How does a small helical protein cover a surface where aromatic rings sit right beside lysines and arginines? Rings generally prefer shelter from water, while charged groups need either water or a polar partner. That is the problem posed by this site on a methylated-DNA-[protein]-cysteine S-methyltransferase DNA binding domain-containing protein from the Microgenomates group.

The target sequence: MPHLKNPGLFEKVYKIVRTIPKGKVATYGQIAEILGTRDARKVGFALHANRDPNIPCHRVVSKEGQVAVNYAFGGGWKEQKRRLVKEGIGFKDLPRGKAGEMHVDLEKHLWTPEI

The starting design, a 94-residue minibinder: SRLRRQLEPALRRLLQELAELQGGDADMLDYADVMMESFEARRSAAAAYEFAMNVVEDIGEDVDQSGDDPELNAALRRVLRRAARRFRRLRRAN

Structure prediction before any mutation:
């Protein structure tokens, strides 16, 4: 069997996600960029494969600020939104379509980690 | 249940196809293992079906996050659509 001492990309994703502050969100692309990869798709896979409920995967959204339609911890997009709202995150206040109510106000809440 | 027993290999096939399209690396194999463990935790036919369809939807959202490889993304979407049709067919048959 291959020896698995070295963490893969998924473990690196979890380490970054742990550092996203309460009240802020990161995008899949932002996390990929921090990791030096162009594959934001694999960031999404990592979040869905997460086994640790203490990792704040709910703080990761699309580049437009959209919460996941089928959020992995049950409840779908409304559950992700509920968790974000509980942390003080605002959603867009535009004409009420489903799109607007699913989008975080990135102008206020996008995580800006130090370089 | 009969539906749950039929869904299990169909979901496993989807996850194998997704891993193969992405080079079969250790991360994708781990993803597949976690999804199958999560599937096995669903005891009812309804919960198992809902989970299998949720996996398709989750992956579809993940594919939509990347524009770097449109050929790969198109292949992934085709595999997802095929799997969803198979899951729906199995549900209707049971």
């Amino acid at each position: 069997m291959p020896h698995l001492k070295n963490p893969g990309l998924f473990e690196k994703v979890y380490k970054i996600v742990r550092t996203i502050p309460k009240g802020k969100v990161a995008t899949y692309g932002q996390i990929a960029e921090i990791l030096g990869t162009r594959d934001a798709r694999k960031v999404g896979f990592a979040l869905h494969a997460n086994r640790d409920p203490n990792i704040p995967c709910h703080r990761v959204v699309s580049k437009e600020g959209q919460v996941a339609v089928n959020y992995a911890f049950g409840g779908g997009w409304k559950e992700q939104k509920r968790r974000l709202v509980k942390e003080g995150i605002g959603f867009k206040d535009l004409p009420r379509g489903k799109a607007g109510e699913m989008h975080v106000d990135l102008e206020k809440h996008l995580w800006t980690p130090e370089i | 249940s009969r539906l749950r027993r039929q869904l299990e290999p169909a979901l496993r096939r989807l996850l194998q196809e997704l891993a193969e399209l992405q080079g079969g690396d250790a991360d994708m194999l781990d993803y597949a293992d976690v999804m199958m463990e999560s599937f096995e935790a669903r005891r009812s036919a309804a919960a198992a079906y809902e989970f299998a369809m949720n996996v398709v939807e989750d992956i579809g959202e993940d594919v939509d996050q990347s524009g770097d490889d449109p050929e790969l993304n198109a292949a992934l979407r085709r595999v997802l659509r095929r799997a969803a049709r198979r899951f729906r067919r199995l549900r209707r048959a049971n």

All structures here are predicted, and each change in binding reflects a model's assessment of the interface, with nothing measured. Every candidate is made from the running best, initially the starting design, and compared with it. Mutated positions always belong to the binder.

## Position 66

Q: What does S to D at position 66, in a loop, do?

A: It is computed to be neutral, so the starting design stays. The serine only grazes target R38 and R41. The aspartate forms a salt bridge with that R41 but also sits near the target's negative D39, so attraction and repulsion may cancel.

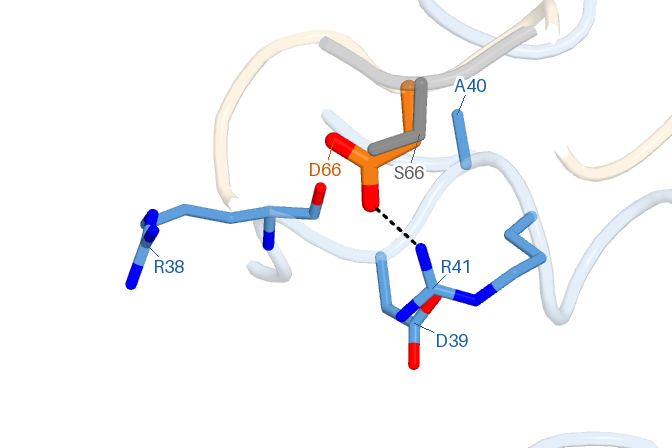
S to D at position 66, with the old side chain gray, the new one orange, and target R38, D39, A40 and R41 blue. The close-ups each come from a single predicted structure, whose polar contacts are dashed; a bond that most other predictions lack is treated as absent in the text.

## Position 54

Q: How does N to R at position 54, in helix 3, fare?

A: It underperforms badly in silico and is dropped. The asparagine rests against target N70, whereas the arginine variant cannot be placed reliably on the target. A long, charged side chain may simply not fit here.

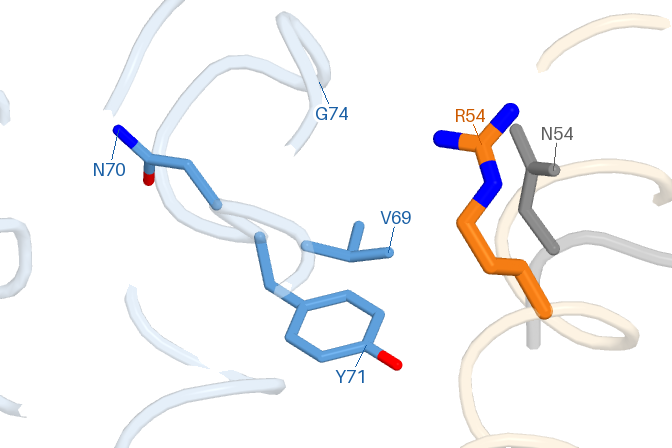
N to R at position 54, with target V69, N70, Y71 and G74.

## Positions 27 and 65

Q: What about D to Y at position 27 together with Q to I at position 65?

A: The pair is expected to hurt greatly and is set aside. Binder D27, in helix 2, hydrogen bonds to the backbone of target L9, while binder Q65, in helix 3, lies against target Y28 and A40. The variant has no dependable predicted arrangement, and this candidate cannot divide the blame.

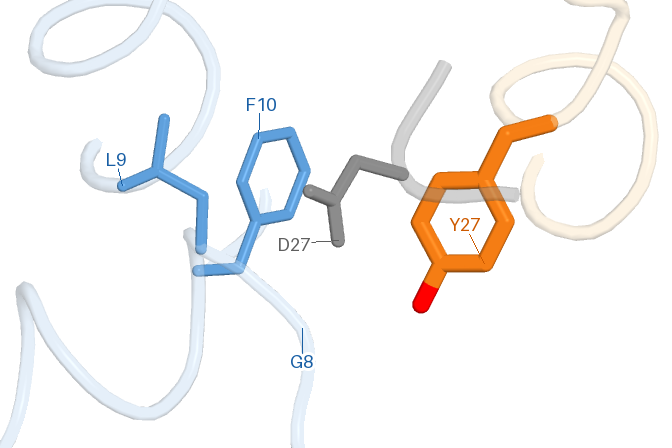
D to Y at position 27, overlaid on the earlier design's pose, with target G8, L9 and F10.

## Position 31

Q: What follows from Y to E at position 31, in helix 2?

A: The mutation is computed to be strongly unfavorable, and tyrosine stays. Its ring nestles against target F10, F45 and A49. The variant's placement is uncertain, but putting a carboxylate in that nonpolar patch plausibly costs both packing and hydration.

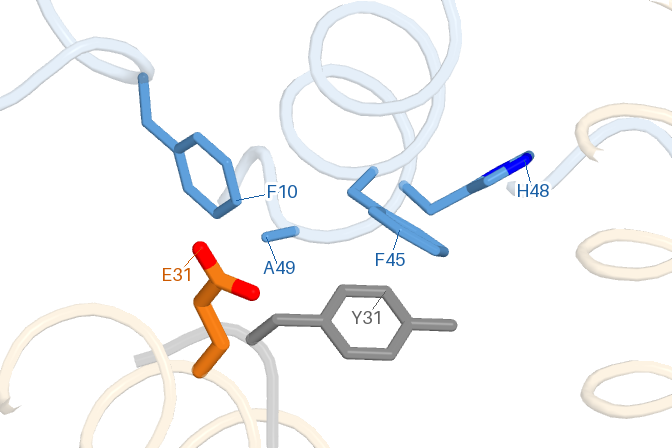
Y to E at position 31, overlaid on the earlier design's pose, with target F10, F45, H48 and A49.

## Position 18

Q: How does L to I at position 18, in helix 1, compare?

A: It outperforms the start in silico and becomes the running best. Leucine has no consistent target contact, but isoleucine meets target F45, suggesting that its branching suits the space beside the ring. Elsewhere, binder D27 gains a hydrogen bond to the backbone of target F10.

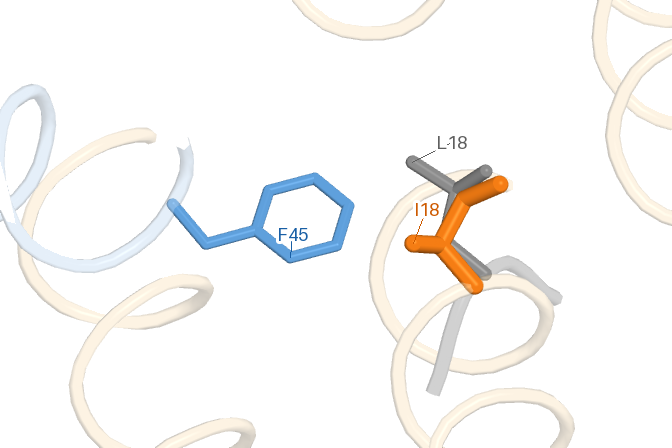
L to I at position 18, with target F45.

## Position 58

Q: What is the effect of D to E at position 58, in helix 3?

A: It is expected to make little difference and is not kept. The aspartate touches target H48 and hydrogen bonds to target N70. The longer glutamate directs its hydrogen bond to the histidine instead, apparently an even trade.

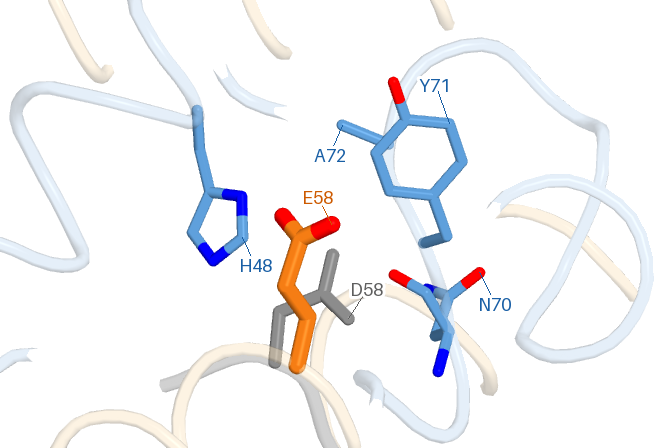
D to E at position 58, with target H48, N70, Y71 and A72.

## Position 30

Q: Where does D to H at position 30, in helix 2, leave the design?

A: About level in silico, so the running best stands. A salt bridge with target R51 gives way to packing against target F10. The new ring contact may make up for the lost charge pair.

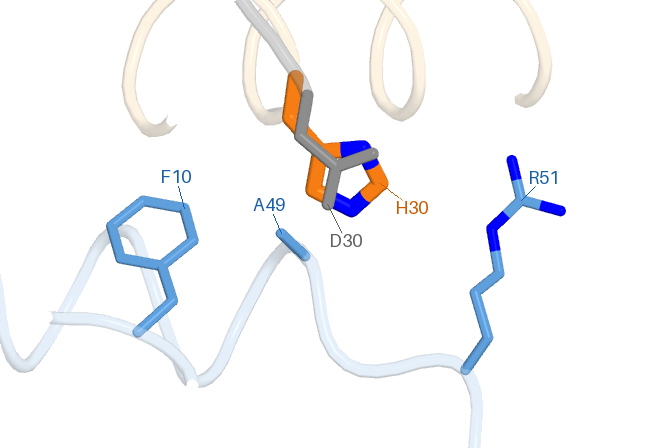
D to H at position 30, with target F10, A49 and R51.

## Position 65

Q: What happens with Q to V at position 65?

A: This mutation is expected to hurt, and glutamine remains. Glutamine reaches target Y28, while the shorter valine only brushes target A40. Binder D68 also loses a backbone hydrogen bond with target R41. Reach seems to matter at this end of helix 3.

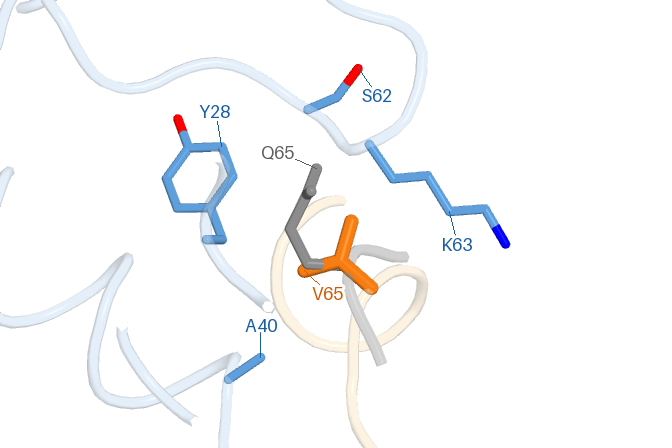
Q to V at position 65, with target Y28, A40, S62 and K63.

## Position 25

Q: How does the design respond to D to Q at position 25, in the loop before helix 2?

A: It underperforms in silico, so aspartate stays. A salt bridge with target K42 becomes a hydrogen bond to the same lysine. Since the partner is unchanged, the missing negative charge is the likely cause.

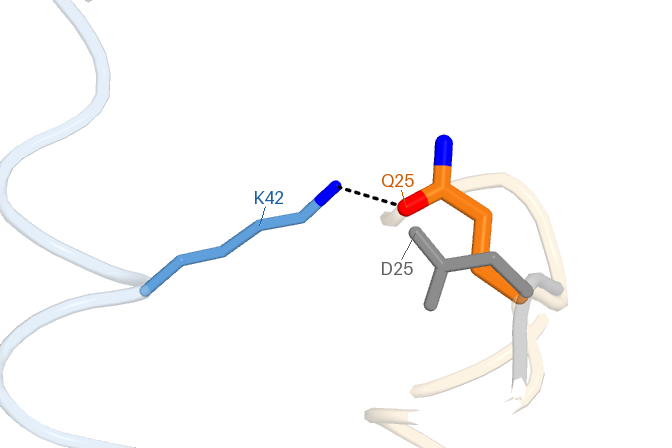
D to Q at position 25, with target K42.

## Positions 38 and 58

Q: What comes of S to R at position 38 combined with D to Q at position 58?

A: Together they are computed to be favorable, and both enter the running best. In helix 2, the serine has no lasting target contact, while arginine hydrogen bonds to the target backbone at H48, N50 and A72.

At position 58, aspartate touches target H48 and hydrogen bonds to target N70. Glutamine hydrogen bonds to that histidine and to the target backbone at V69 and N70, and leans on target A68. Long hydrogen bond donors plausibly suit this exposed backbone, though neither mutation can be credited alone.

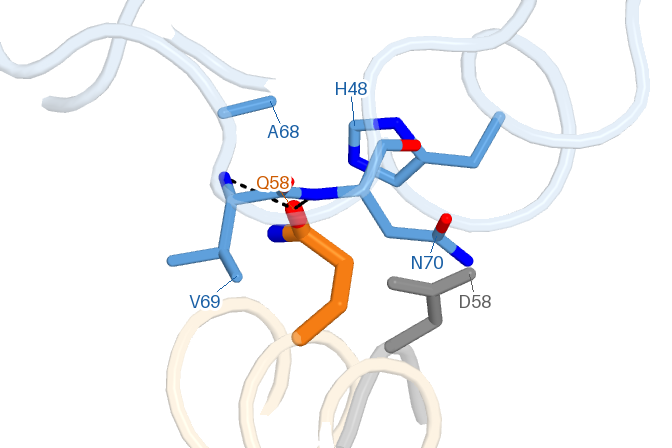
D to Q at position 58, with target H48, A68, V69 and N70.

## Phenylalanine at 62

Q: What does D to F at position 62, in helix 3, bring?

A: The computed effect is neutral, and it is not adopted. Aspartate sits against target G44 and hydrogen bonds to target H48. Phenylalanine gives up that bond but covers target G44, F45 and H48, which may compensate.

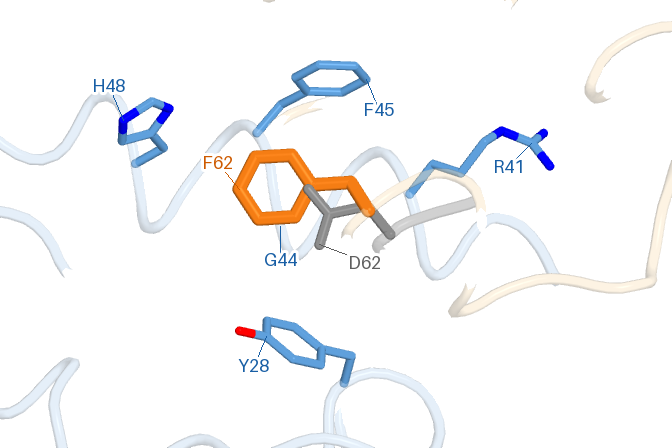
D to F at position 62, with target Y28, R41, G44, F45 and H48.

## Arginine at 62

Q: And D to R at position 62?

A: This one is computed to be unfavorable, so aspartate stays. Arginine covers the same target residues as phenylalanine and hydrogen bonds to the backbone of target G44, so contacts alone do not explain the decline. A positive charge near the target's basic residues may be the problem.

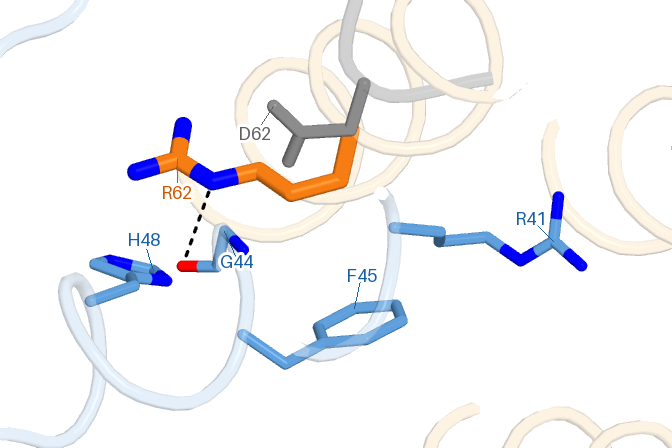
D to R at position 62, with target R41, G44, F45 and H48.

## Positions 18 and 28

Q: How do I to F at position 18 and M to E at position 28 fare together?

A: They underperform by a wide margin in silico and are discarded. Binder I18 and M28, from helices 1 and 2, both touch target F45. No trustworthy complex emerges for the variant, so extra bulk, a charge beside the ring, or both could be responsible.

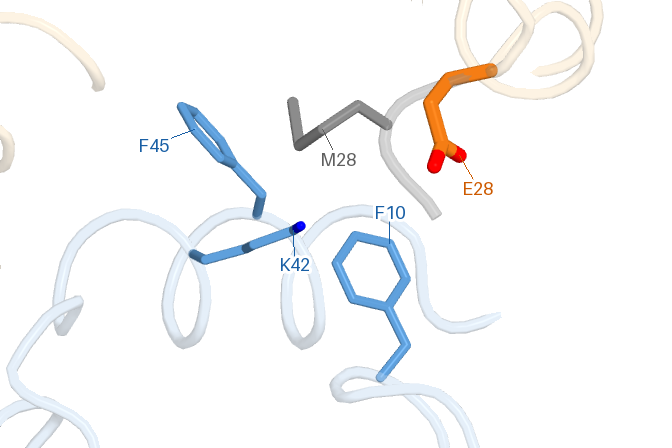
M to E at position 28, overlaid on the earlier design's pose, with target F10, K42 and F45.

## Position 68

Q: What results from D to G at position 68, in the loop after helix 3?

A: It is expected to hurt and is not carried forward. Aspartate forms salt bridges with target R38 and R41, while glycine keeps no regular contact. Losing those charge pairs is the simplest explanation, and a looser loop may add to it.

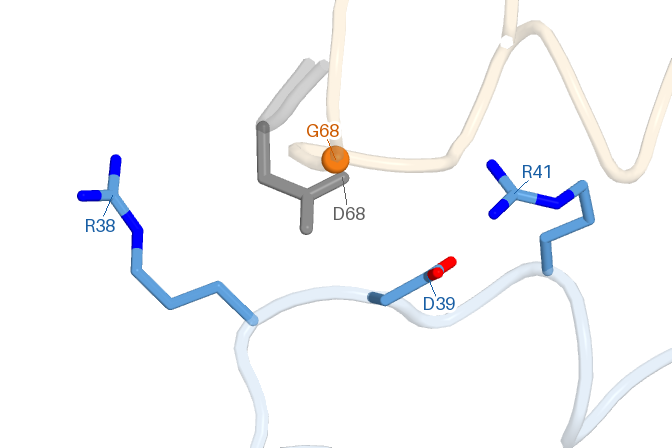
D to G at position 68, with target R38, D39 and R41.

## Position 28

Q: What does M to D at position 28 do?

A: It is computed to be highly unfavorable, and methionine stays. Methionine lies against target K42 and F45. Aspartate gains a salt bridge with the lysine but leaves the ring, which suggests that nonpolar coverage is worth much more here than a charge pair.

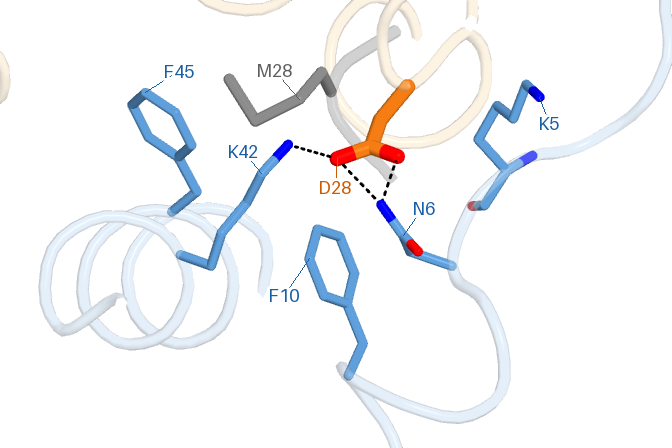
M to D at position 28, with target K5, N6, F10, K42 and F45.

## Positions 61 and 73

Q: What about E to R at position 61 plus N to Y at position 73?

A: The pair roughly ties the running best in silico, and neither is kept. In helix 3, position 61 trades a hydrogen bond to target Q66 for one to the backbone of target V67, plus contact with target V69. In helix 4, position 73 loses its hydrogen bond to target R41. The effects may offset, or both may be small.

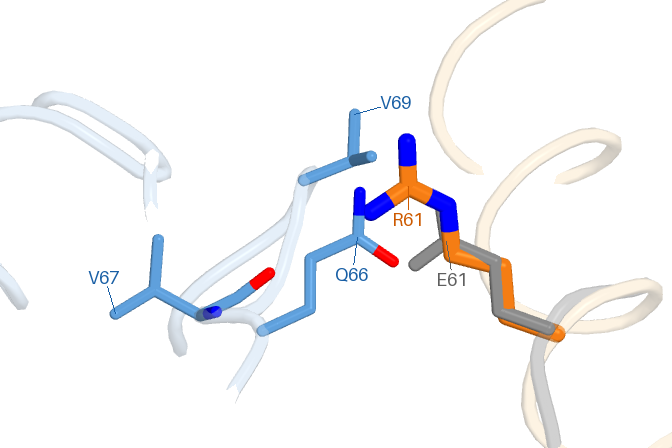
E to R at position 61, with target Q66, V67 and V69.

## Position 27

Q: How does D to V at position 27 compare?

A: It is expected to hurt severely, so aspartate remains. Valine touches target L9 and F10 but cannot make aspartate's hydrogen bonds to their backbone. Those residues begin a target helix, where free backbone NH groups probably favor a carboxylate. Binder D30 also loses its salt bridge with target R51.

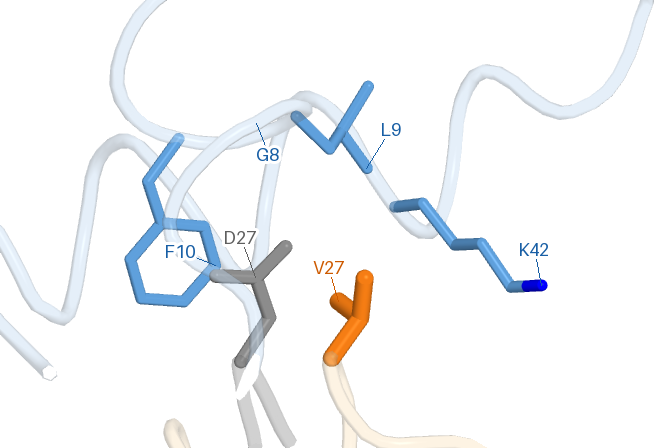
D to V at position 27, with target G8, L9, F10 and K42.

## Position 61

Q: What is the effect of E to I at position 61?

A: It is expected to help, and it joins the running best. Glutamate hydrogen bonds to target Q66, while isoleucine only skims target S62, Q66 and V69, which hardly explains the gain. The benefit may be indirect: binder M35 regains contact with target H48, and binder D64 adds a backbone hydrogen bond with target K63.

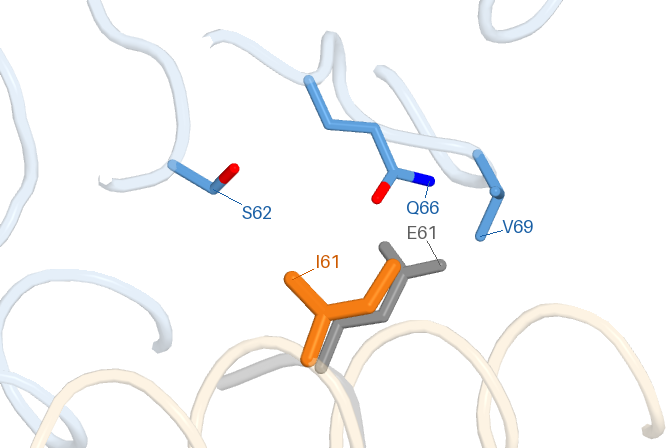
E to I at position 61, with target S62, Q66 and V69.

## What this target wants

The best design overall carries L to I at position 18, S to R at position 38, D to Q at position 58 and E to I at position 61. It far outperforms the start in silico, and its interface is predicted with confidence.

Its sequence: SRLRRQLEPALRRLLQEIAELQGGDADMLDYADVMMERFEARRSAAAAYEFAMNVVEQIGIDVDQSGDDPELNAALRRVLRRAARRFRRLRRAN

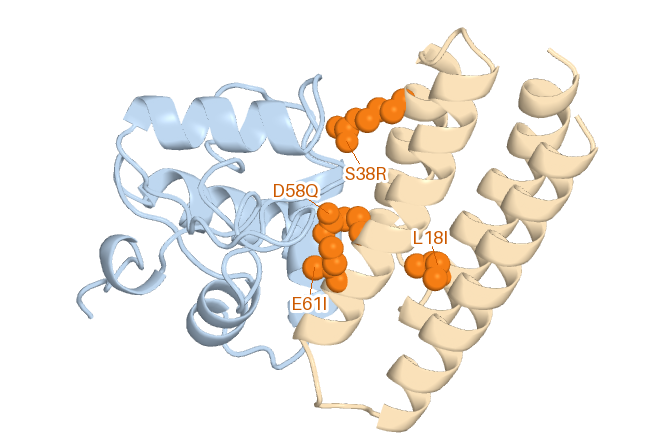
The whole final complex, with the target pale blue, the binder pale orange, and side chains that differ from the start as orange spheres.

The predictions favor a nonpolar center, with binder I18, M28 and Y31 gathered around target F45 and the tyrosine extending to target F10 and A49. Beside it, they favor polar side chains that reach the target's backbone: binder D27 at target L9 and F10, and binder R38 and Q58, tested only as a pair, around target H48, N50 and V69.

At the rim, the predictions prefer acids at binder positions 25 and 68, the first facing target K42 and the second target R38 and R41. They also prefer glutamine to valine at position 65 and, for less clear reasons, isoleucine to glutamate at position 61. Binder positions 30, 62 and 66 each tolerate a quite different side chain.

The changes they disfavor include acids at binder positions 28 and 31, arginine at 54 or 62, and a nonpolar replacement for the aspartate at 27. Although this site is rich in positive charge, the modelled benefit of an acid depends on where it sits, and even a new salt bridge does not appear to repay lost packing on target F45.